# Mutational analysis of a nanobody designed against a phenazine biosynthesis protein

The target is a phenazine biosynthesis protein from Bifidobacteriaceae.

Target sequence: MNASSNTSPSSPSDNKTSFTNPTGDASQAEVNRRTVERFLASGHGDALLHRHELFCTDAISGLWTTDSGAPAYAQGRDNIAKYDVWSSQHFPDWEWFNVHIWTTDDPDWLWAEADGRGTVILPGHDPVHYENHFLYSFEMRDGLIAREREFMNPVIEMKALGLDTPTIDLGDFPQA

Starting nanobody, numbered sequentially along the chain: EVQLVESGGGLVQAGGSLRLSCVASGIFNGLYMQAWYRQPPGNERDWVATIFGGKGSYADSVKGRFTVSRDNAKNTLYLQMNSLEPEDTATYYCWDLAGDIWGQGTLVTVSS

Computed backbone of the complex, before any changes:
């Protein structure tokens, strides 16, 4: 398994953030941020088919916003690679945009906000344009992703696919 | 290894009813947005029904006749098929979006 380098050769000096790791490990925080940036730049195509290389061999990647209340996830880099092949076929032009990555006091724990868009191709349905809003948390180990958790709005996805959704009536809810 | 196993298919006369089941087995890492598809003989696989948040969504051809439901305690997805028509003859498959898992299918034959 290849870990990310702790140095960024040829990279410009980045003076846009004053964040420093409280433990003095700024290079680990920079490596981890770069890995998360690569993840969010790997929404389709060849980049997606190699995205599994950003993960630890025993990593977890999946969706935490489910109708069961339990996460749905791939366990292990090899299974993540299989899911990414599936994603490349069913979301062939997926991309994240409006990306913001938030470092924390723990250099191995990052959050990201992003919007996402693409075409969804599923059996028995016409292709449909789909956009959503995402939060991600990343737990890192040795410059690789050990756990990636996706939180999104499943109602948006259901509506894009033409599925019935429950109606929430807030008509009695107090207004400001 | 995670598997989805469909059951409950068979031969039924037009106007009859069947209930299909799909049970997840093995090491299973959760489910998200489960669906039923069907493949009529010699045709492409068509979407039938999807369940999310306890609410079913249906293809127009089955709306009012089919009901999808899930029993989370049994990790089982159901399709109740009423008022069956010969056009409902197909192999029925369950599918889970999050795991990209298909079952092996169960054959439903509706005789006129």
């Amino acid at each position: 398994m290849n870990a990310s380098s702790n140095t960024s050769p040829s990279s410009p000096s980045d003076n846009k953030t004053s964040f420093t790791n409280p433990t003095g490990d700024a290079s680990q925080a920079e490596v981890n941020r770069r890995t998360v940036e690569r993840f969010l730049a790997s929404g389709h195509g060849d980049a997606l088919l190699h995205r599994h290389e950003l993960f630890c061999t025993d990593a977890i990647s999946g969706l935490w916003t489910t109708d069961s209340g339990a996460p749905a996830y791939a366990q292990g880099r090899d299974n993540i690679a299989k899911y990414d092949v599936w994603s490349s076929q069913h979301f062939p032009d997926w991309e994240w945009f409006n990306v913001h990555i938030w470092t924390t006091d723990d250099p191995d724990w990052l959050w990201a906000e992003a919007d996402g868009r693409g075409t969804v191709i599923l059996p028995g349905h016409d292709p449909v344009h789909y956009e959503n809003h995402f939060l991600y948390s990343f737990e890192m180990r040795d410059g690789l992703i050990a756990r990636e958790r996706e939180f999104m709005n499943p109602v948006i996805e259901m509506k894009a696919l033409g599925l019935d959704t429950p109606t929430i009536d807030l008509g009695d809810f107090p207004q400001a | 290894e995670v598997q989805l196993v469909e059951s409950g298919g068979g031969l039924v006369q037009a106007g009859g009813s069947l209930r299909l089941s799909c049970v997840a087995s093995g090491i299973f890492n959760g489910l998200y947005m489960q669906a039923w598809y069907r493949q009529p003989p010699g045709n492409e696989r068509d979407w039938v029904a999807t369940i999310f948040g306890g609410k079913g969504s249906y293809a127009d051809s089955v709306k009012g006749r089919f009901t999808v439901s899930r029993d989370n305690a049994k990790n089982t997805l159901y399709l109740q098929m009423n008022s069956l028509e010969p056009e409902d003859t197909a192999t029925y498959y369950c599918w889970d979006l999050a795991g990209d898992i298909w079952g092996q299918g169960t054959l439903v034959t509706v005789s006129s």

All structures and binding effects are computed rather than measured, and may be mistaken.

1. The first step combines Y32F in CDR1 with T50K and K55Q in CDR2, and predicted affinity decreases. In the starting design, binder Tyr32 hydrogen-bonds to target Glu157, while binder Thr50 and Lys55 lie along target residues Leu163 to Thr165. The variant has no reliable pose. Losing the tyrosine hydroxyl or placing a charge beside a leucine could each be costly. The starting design remains the reference.

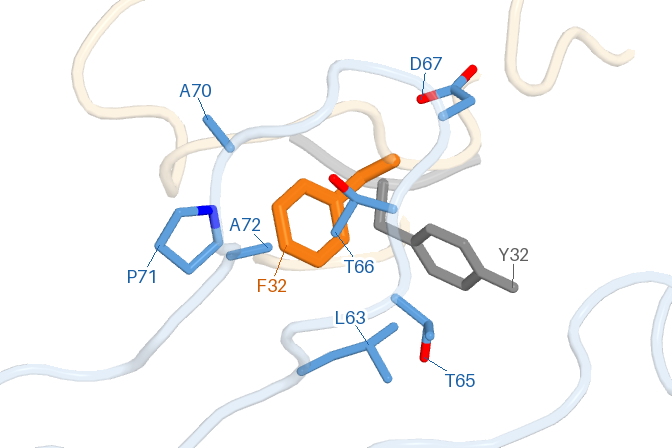
Y32F overlaid on the earlier pose near target Leu63, Thr66 and Asp67, with the old side chain gray, the new one orange and target residues blue. The close-ups each come from a single predicted structure, whose polar contacts are dashed; the discussion ignores those that don't recur across predictions.

2. With Y32T and G53R, the nanobody is less likely to bind, by the model. In the reference, the ring of binder Tyr32 rests against target Leu63, Thr66, Met152 and Pro154, and the backbone of binder Gly53 hydrogen-bonds to target Asp67. The variant cannot be placed with confidence. Threonine is probably too short to replace the ring, though arginine may contribute, and neither is kept.

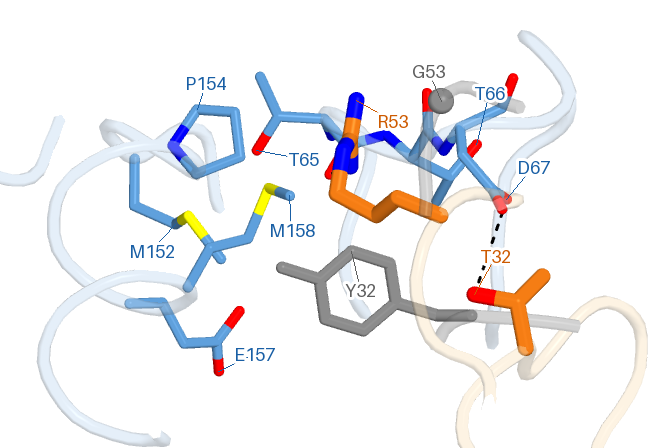
Y32T and G53R with target Asp67, Met152, Pro154 and Glu157.

3. L31P in CDR1 is combined with F52Y and K55I in CDR2, and predicted affinity increases. Binder Phe52 contacts target Asp67, Pro154 and Met158, whereas tyrosine lies against Glu157, Met158 and Leu163 and adds a hydrogen bond to Glu157. Binder Ile55 stays on target Asp164 and exchanges Thr165 for Pro166. Binder residue 31 only grazes the target in either form. Elsewhere, binder Ile27 reaches target Asn79, and the backbone of binder Gly54 bonds to target Asp67. The added hydroxyl and nonpolar packing plausibly help, but no mutation is tested alone. All three enter the reference.

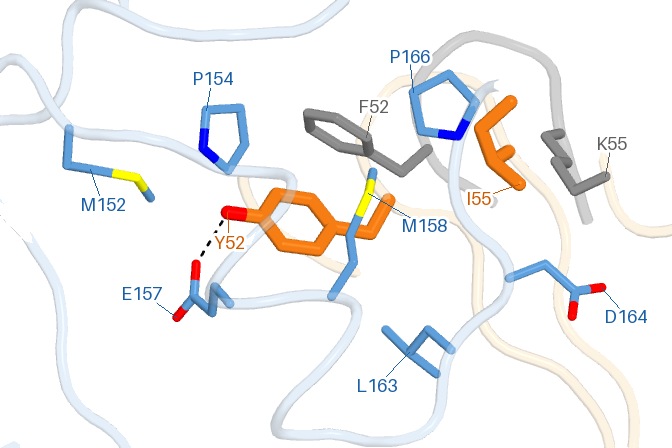
F52Y and K55I with target Glu157, Met158, Leu163, Asp164 and Pro166.

4. I27L in CDR1 and L97I in CDR3 leave predicted affinity about the same. Binder Leu27 keeps the contact with target Asn79 and extends to Lys82 and Tyr83. Binder Ile97, like leucine, sits against target Trp86 and makes a backbone hydrogen bond to it, while binder Tyr32 loses target Met152. These exchanges between similar aliphatic side chains bring no net benefit, and the reference is unchanged.

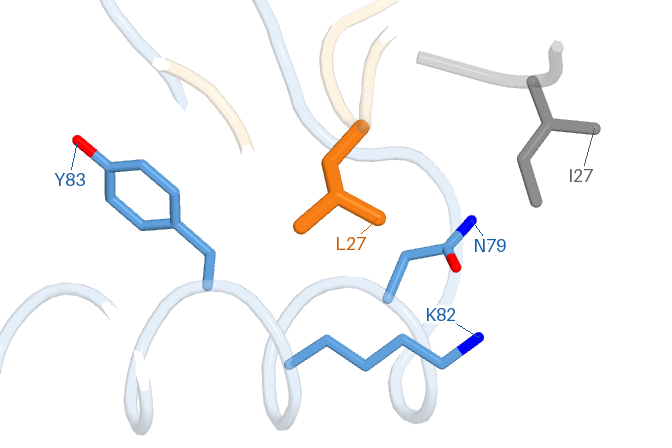
I27L with target Asn79, Lys82 and Tyr83, the old binder overlaid on the new pose.

5. After F28Y, I55K and L97Y, predicted affinity decreases sharply. In the reference, binder Phe28 covers target Tyr73 and Ala74, binder Ile55 meets target Asp164 and Pro166, and binder Leu97 meets target Trp86. Each mutation makes a nonpolar side chain more polar, which may suit these patches poorly. No dependable pose is available to check this, and the mutations are dropped.

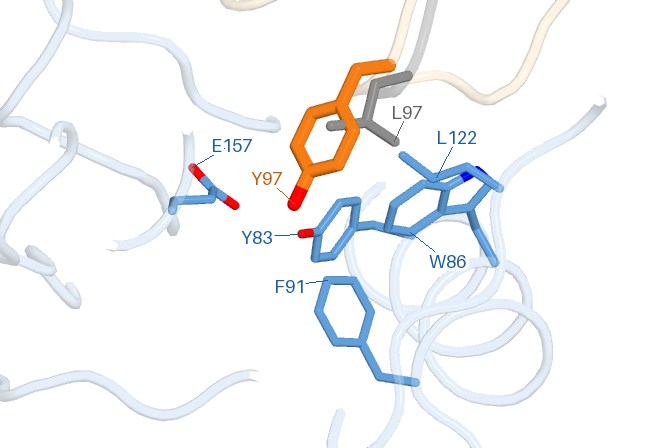
L97Y with target Tyr83, Trp86, Phe91 and Leu122.

6. Y52I alone makes the nanobody far less likely to bind, by the model. Isoleucine has neither the hydroxyl to bond with target Glu157 nor a ring to span target Met158 and Leu163. Its own placement is uncertain, but hydrophobicity alone appears insufficient here. The reference keeps Tyr52.

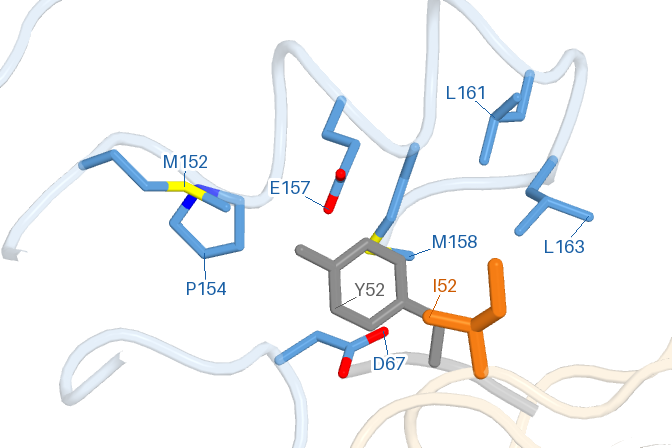
Y52I with target Glu157, Met158 and Leu163.

7. Y32K is paired with D100Q in CDR3, and predicted affinity decreases greatly. Binder Tyr32 in the reference touches target Leu63 and Met152 and bonds to Glu157, while binder Asp100 hydrogen-bonds to target His90. The variant yields no trustworthy arrangement. Lysine could in principle pair with the glutamate, but may replace the ring poorly among nonpolar neighbours. The two effects cannot be separated, and both mutations are discarded.

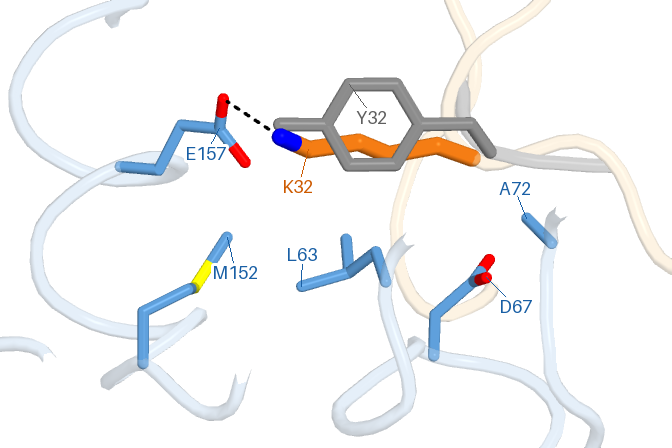
Y32K with target Leu63, Met152 and Glu157.

8. The single CDR1 mutation N29L produces a large decrease in predicted affinity. Binder Asn29 lies against Tyr73 in a target strand, pairing backbone to backbone and making a further hydrogen bond. The leucine variant has no reliable pose. Its side chain cannot hydrogen-bond, which suggests that the amide helps hold CDR1 against the strand. Asn29 stays in the reference.

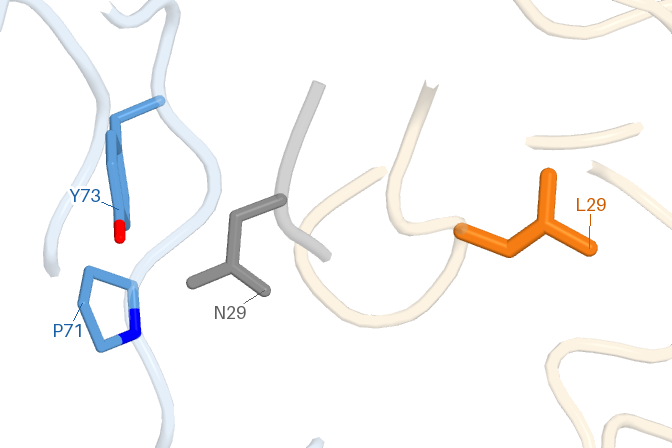
N29L overlaid on the earlier pose beside target Pro71 and Tyr73.

9. With L97F and A98M in CDR3, the nanobody is more likely to bind, by the model. Binder Phe97 preserves leucine's packing and backbone hydrogen bond with target Trp86 and also reaches target Phe91 and Leu122. Binder Ala98 only brushes target Tyr83, whereas methionine settles against Tyr83 and Trp86. Elsewhere, binder Tyr52 gains target Pro154 and binder Tyr32 loses target Met152. The larger side chains probably fill this aromatic patch better, although their shares are unknown. Both are carried forward.

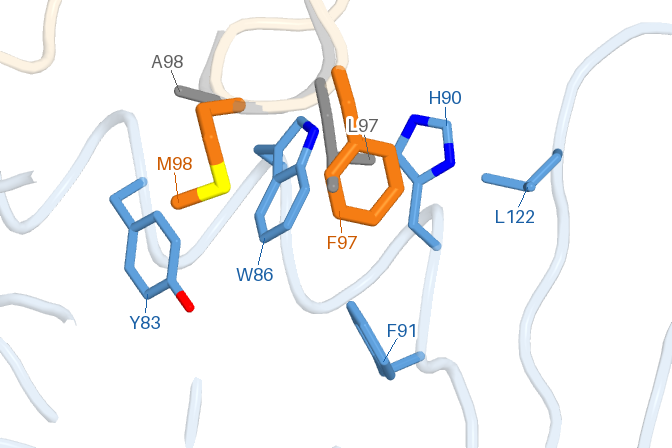
L97F and A98M with target Tyr83, Trp86, Phe91 and Leu122.

10. This step introduces G54R and D100K, and predicted affinity decreases steeply. Binder Arg54 retains glycine's backbone bond to target Asp67 and adds no contact. Binder Lys100 gives up aspartate's hydrogen bond to target His90 and lies on target Trp86, which loses its backbone bond with binder Phe97. Binder Ile55 gains target Met158. Disruption around CDR3 is a plausible cause, but losing a flexible glycine in CDR2 may also matter. The reference stands.

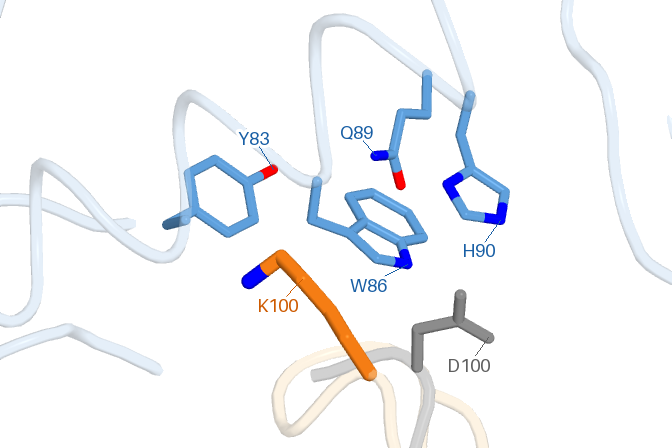
D100K with target Trp86, Gln89 and His90.

11. Together, N29V, Y52G and F97A make binding far less likely, by the model. They remove the binder's amide at target Tyr73, its phenol at target Glu157, and its ring among target Trp86, Phe91 and Leu122. No pose is well supported. Steps 6 and 8 suggest that either of the first two losses could be damaging alone, and none of the mutations is retained.

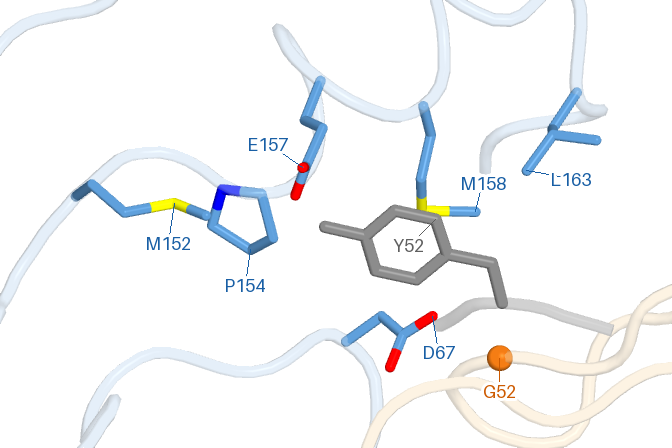
Y52G with target Pro154, Glu157, Met158 and Leu163.

12. With Y52Q alone, predicted affinity decreases greatly. Binder Gln52 contacts target Asp67 and Leu163 but loses tyrosine's packing against Pro154, Glu157 and Met158, along with the hydrogen bond to Glu157. Binder Ile55 picks up target Met158. A flexible polar side chain seems no substitute for a hydroxyl held on an aromatic ring, and the reference is unchanged.

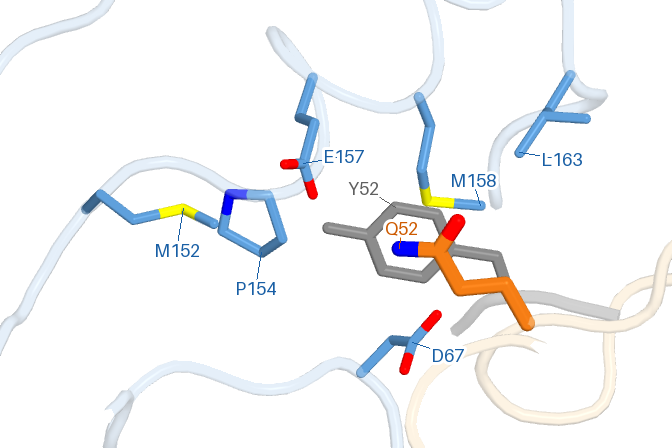
Y52Q with target Asp67, Glu157, Met158 and Leu163.

13. The single CDR2 mutation G53F increases predicted affinity. Binder Gly53 makes only marginal contact with target Asp67 and Met158, whereas phenylalanine fits against Thr65, Thr66, Asp67, Pro154 and Met158. Binder Tyr52 cedes target Pro154, and binder Ile55 gains target Met158. The ring appears to fill vacant space between a target loop and helix. This variant becomes the reference.

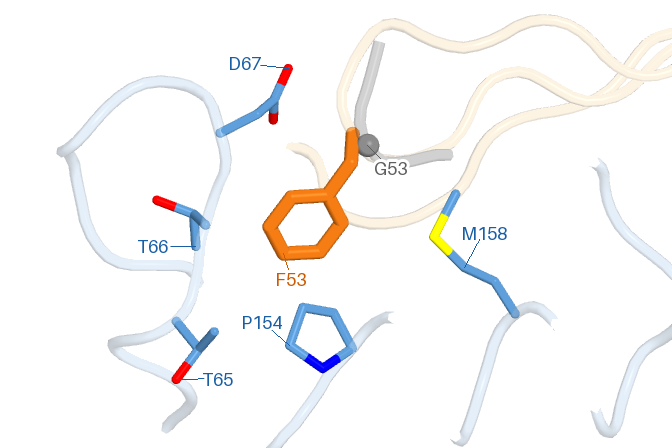
G53F with target Thr65, Thr66, Asp67, Pro154 and Met158.

14. S57E in CDR2 leaves the nanobody much less likely to bind, by the model. Binder Glu57 still touches target Leu163 but loses serine's hydrogen bond to the backbone of target Asp164. Binder Thr50 also comes away from target Leu163. Glutamate lacks serine's hydroxyl donor and brings a negative charge near an aspartate, either of which could explain the result. The reference keeps Ser57.

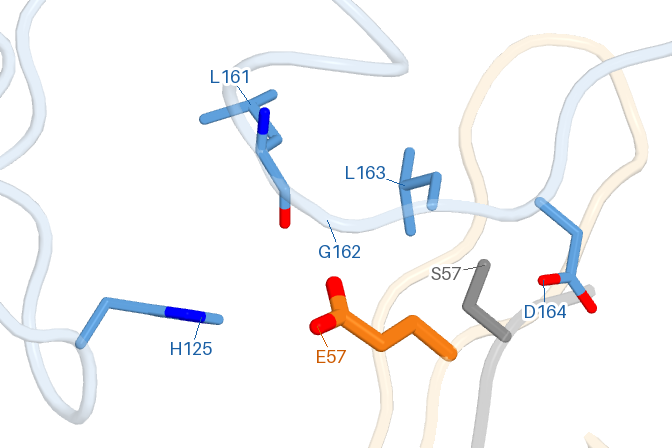
S57E with target His125, Leu163 and Asp164.

15. When F53H is combined with G56R, predicted affinity decreases sharply. Binder His53 keeps target Thr66, Pro154 and Met158 but loses Thr65 and Asp67. Binder residue 56 scarcely reaches target Asp164 as either glycine or arginine. The smaller, more polar ring may fill the space less well, while the contacts do not explain any effect of arginine. Neither mutation is adopted.

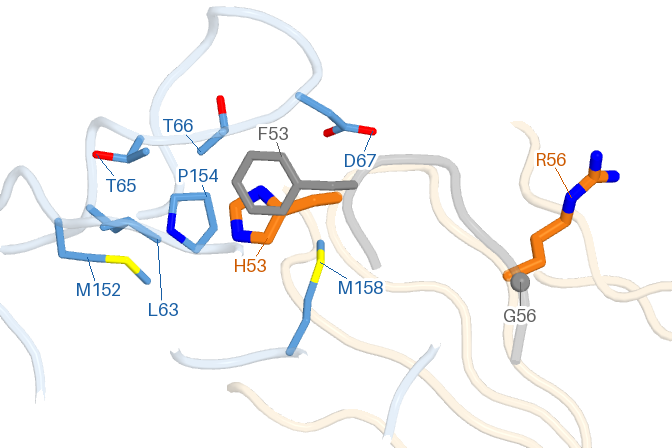
F53H and G56R with target Thr65, Thr66, Asp67, Pro154 and Met158.

The best design is the reference from step 13, carrying L31P, F52Y, G53F, K55I, L97F and A98M. Its predicted affinity is far higher than that of the starting design, and its interface is modelled with confidence.

Final sequence: EVQLVESGGGLVQAGGSLRLSCVASGIFNGPYMQAWYRQPPGNERDWVATIYFGIGSYADSVKGRFTVSRDNAKNTLYLQMNSLEPEDTATYYCWDFMGDIWGQGTLVTVSS

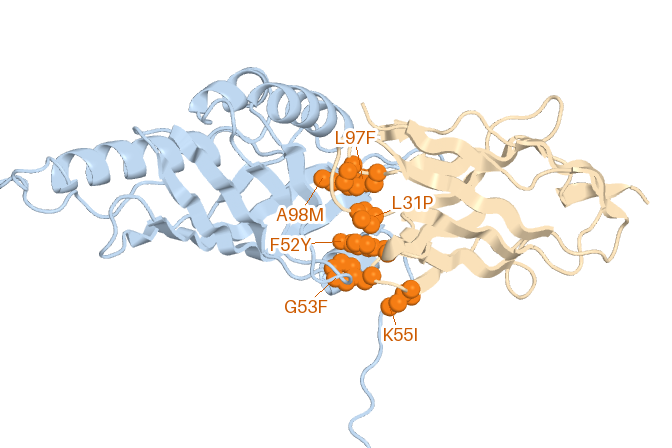
The final complex, with the target pale blue, the binder pale orange and side chains that differ from the start as orange spheres.

The predictions favor aromatic binder residues around the target helix bearing Pro154, Glu157 and Met158: Tyr32 and Tyr52 hydrogen-bond to the glutamate, and Phe53 fills the adjoining space. Single mutations support positions 52 and 53, whereas position 32 changes only in combinations. Combined mutations also favor large nonpolar side chains at binder positions 97 and 98, facing target Tyr83, Trp86, Phe91 and Leu122, and isoleucine at binder position 55 near target Pro166.

Around this packing, the model prefers short polar side chains: binder Asn29 at target Tyr73, binder Ser57 at the backbone of target Asp164 and, less certainly, binder Asp100 at target His90. It disfavors losing the aromatic ring at binder position 52, an aliphatic residue at 29 and glutamate at 57. Every variant that introduces lysine or arginine also has lower predicted affinity, although each carries other mutations, so charge alone is not established as the cause.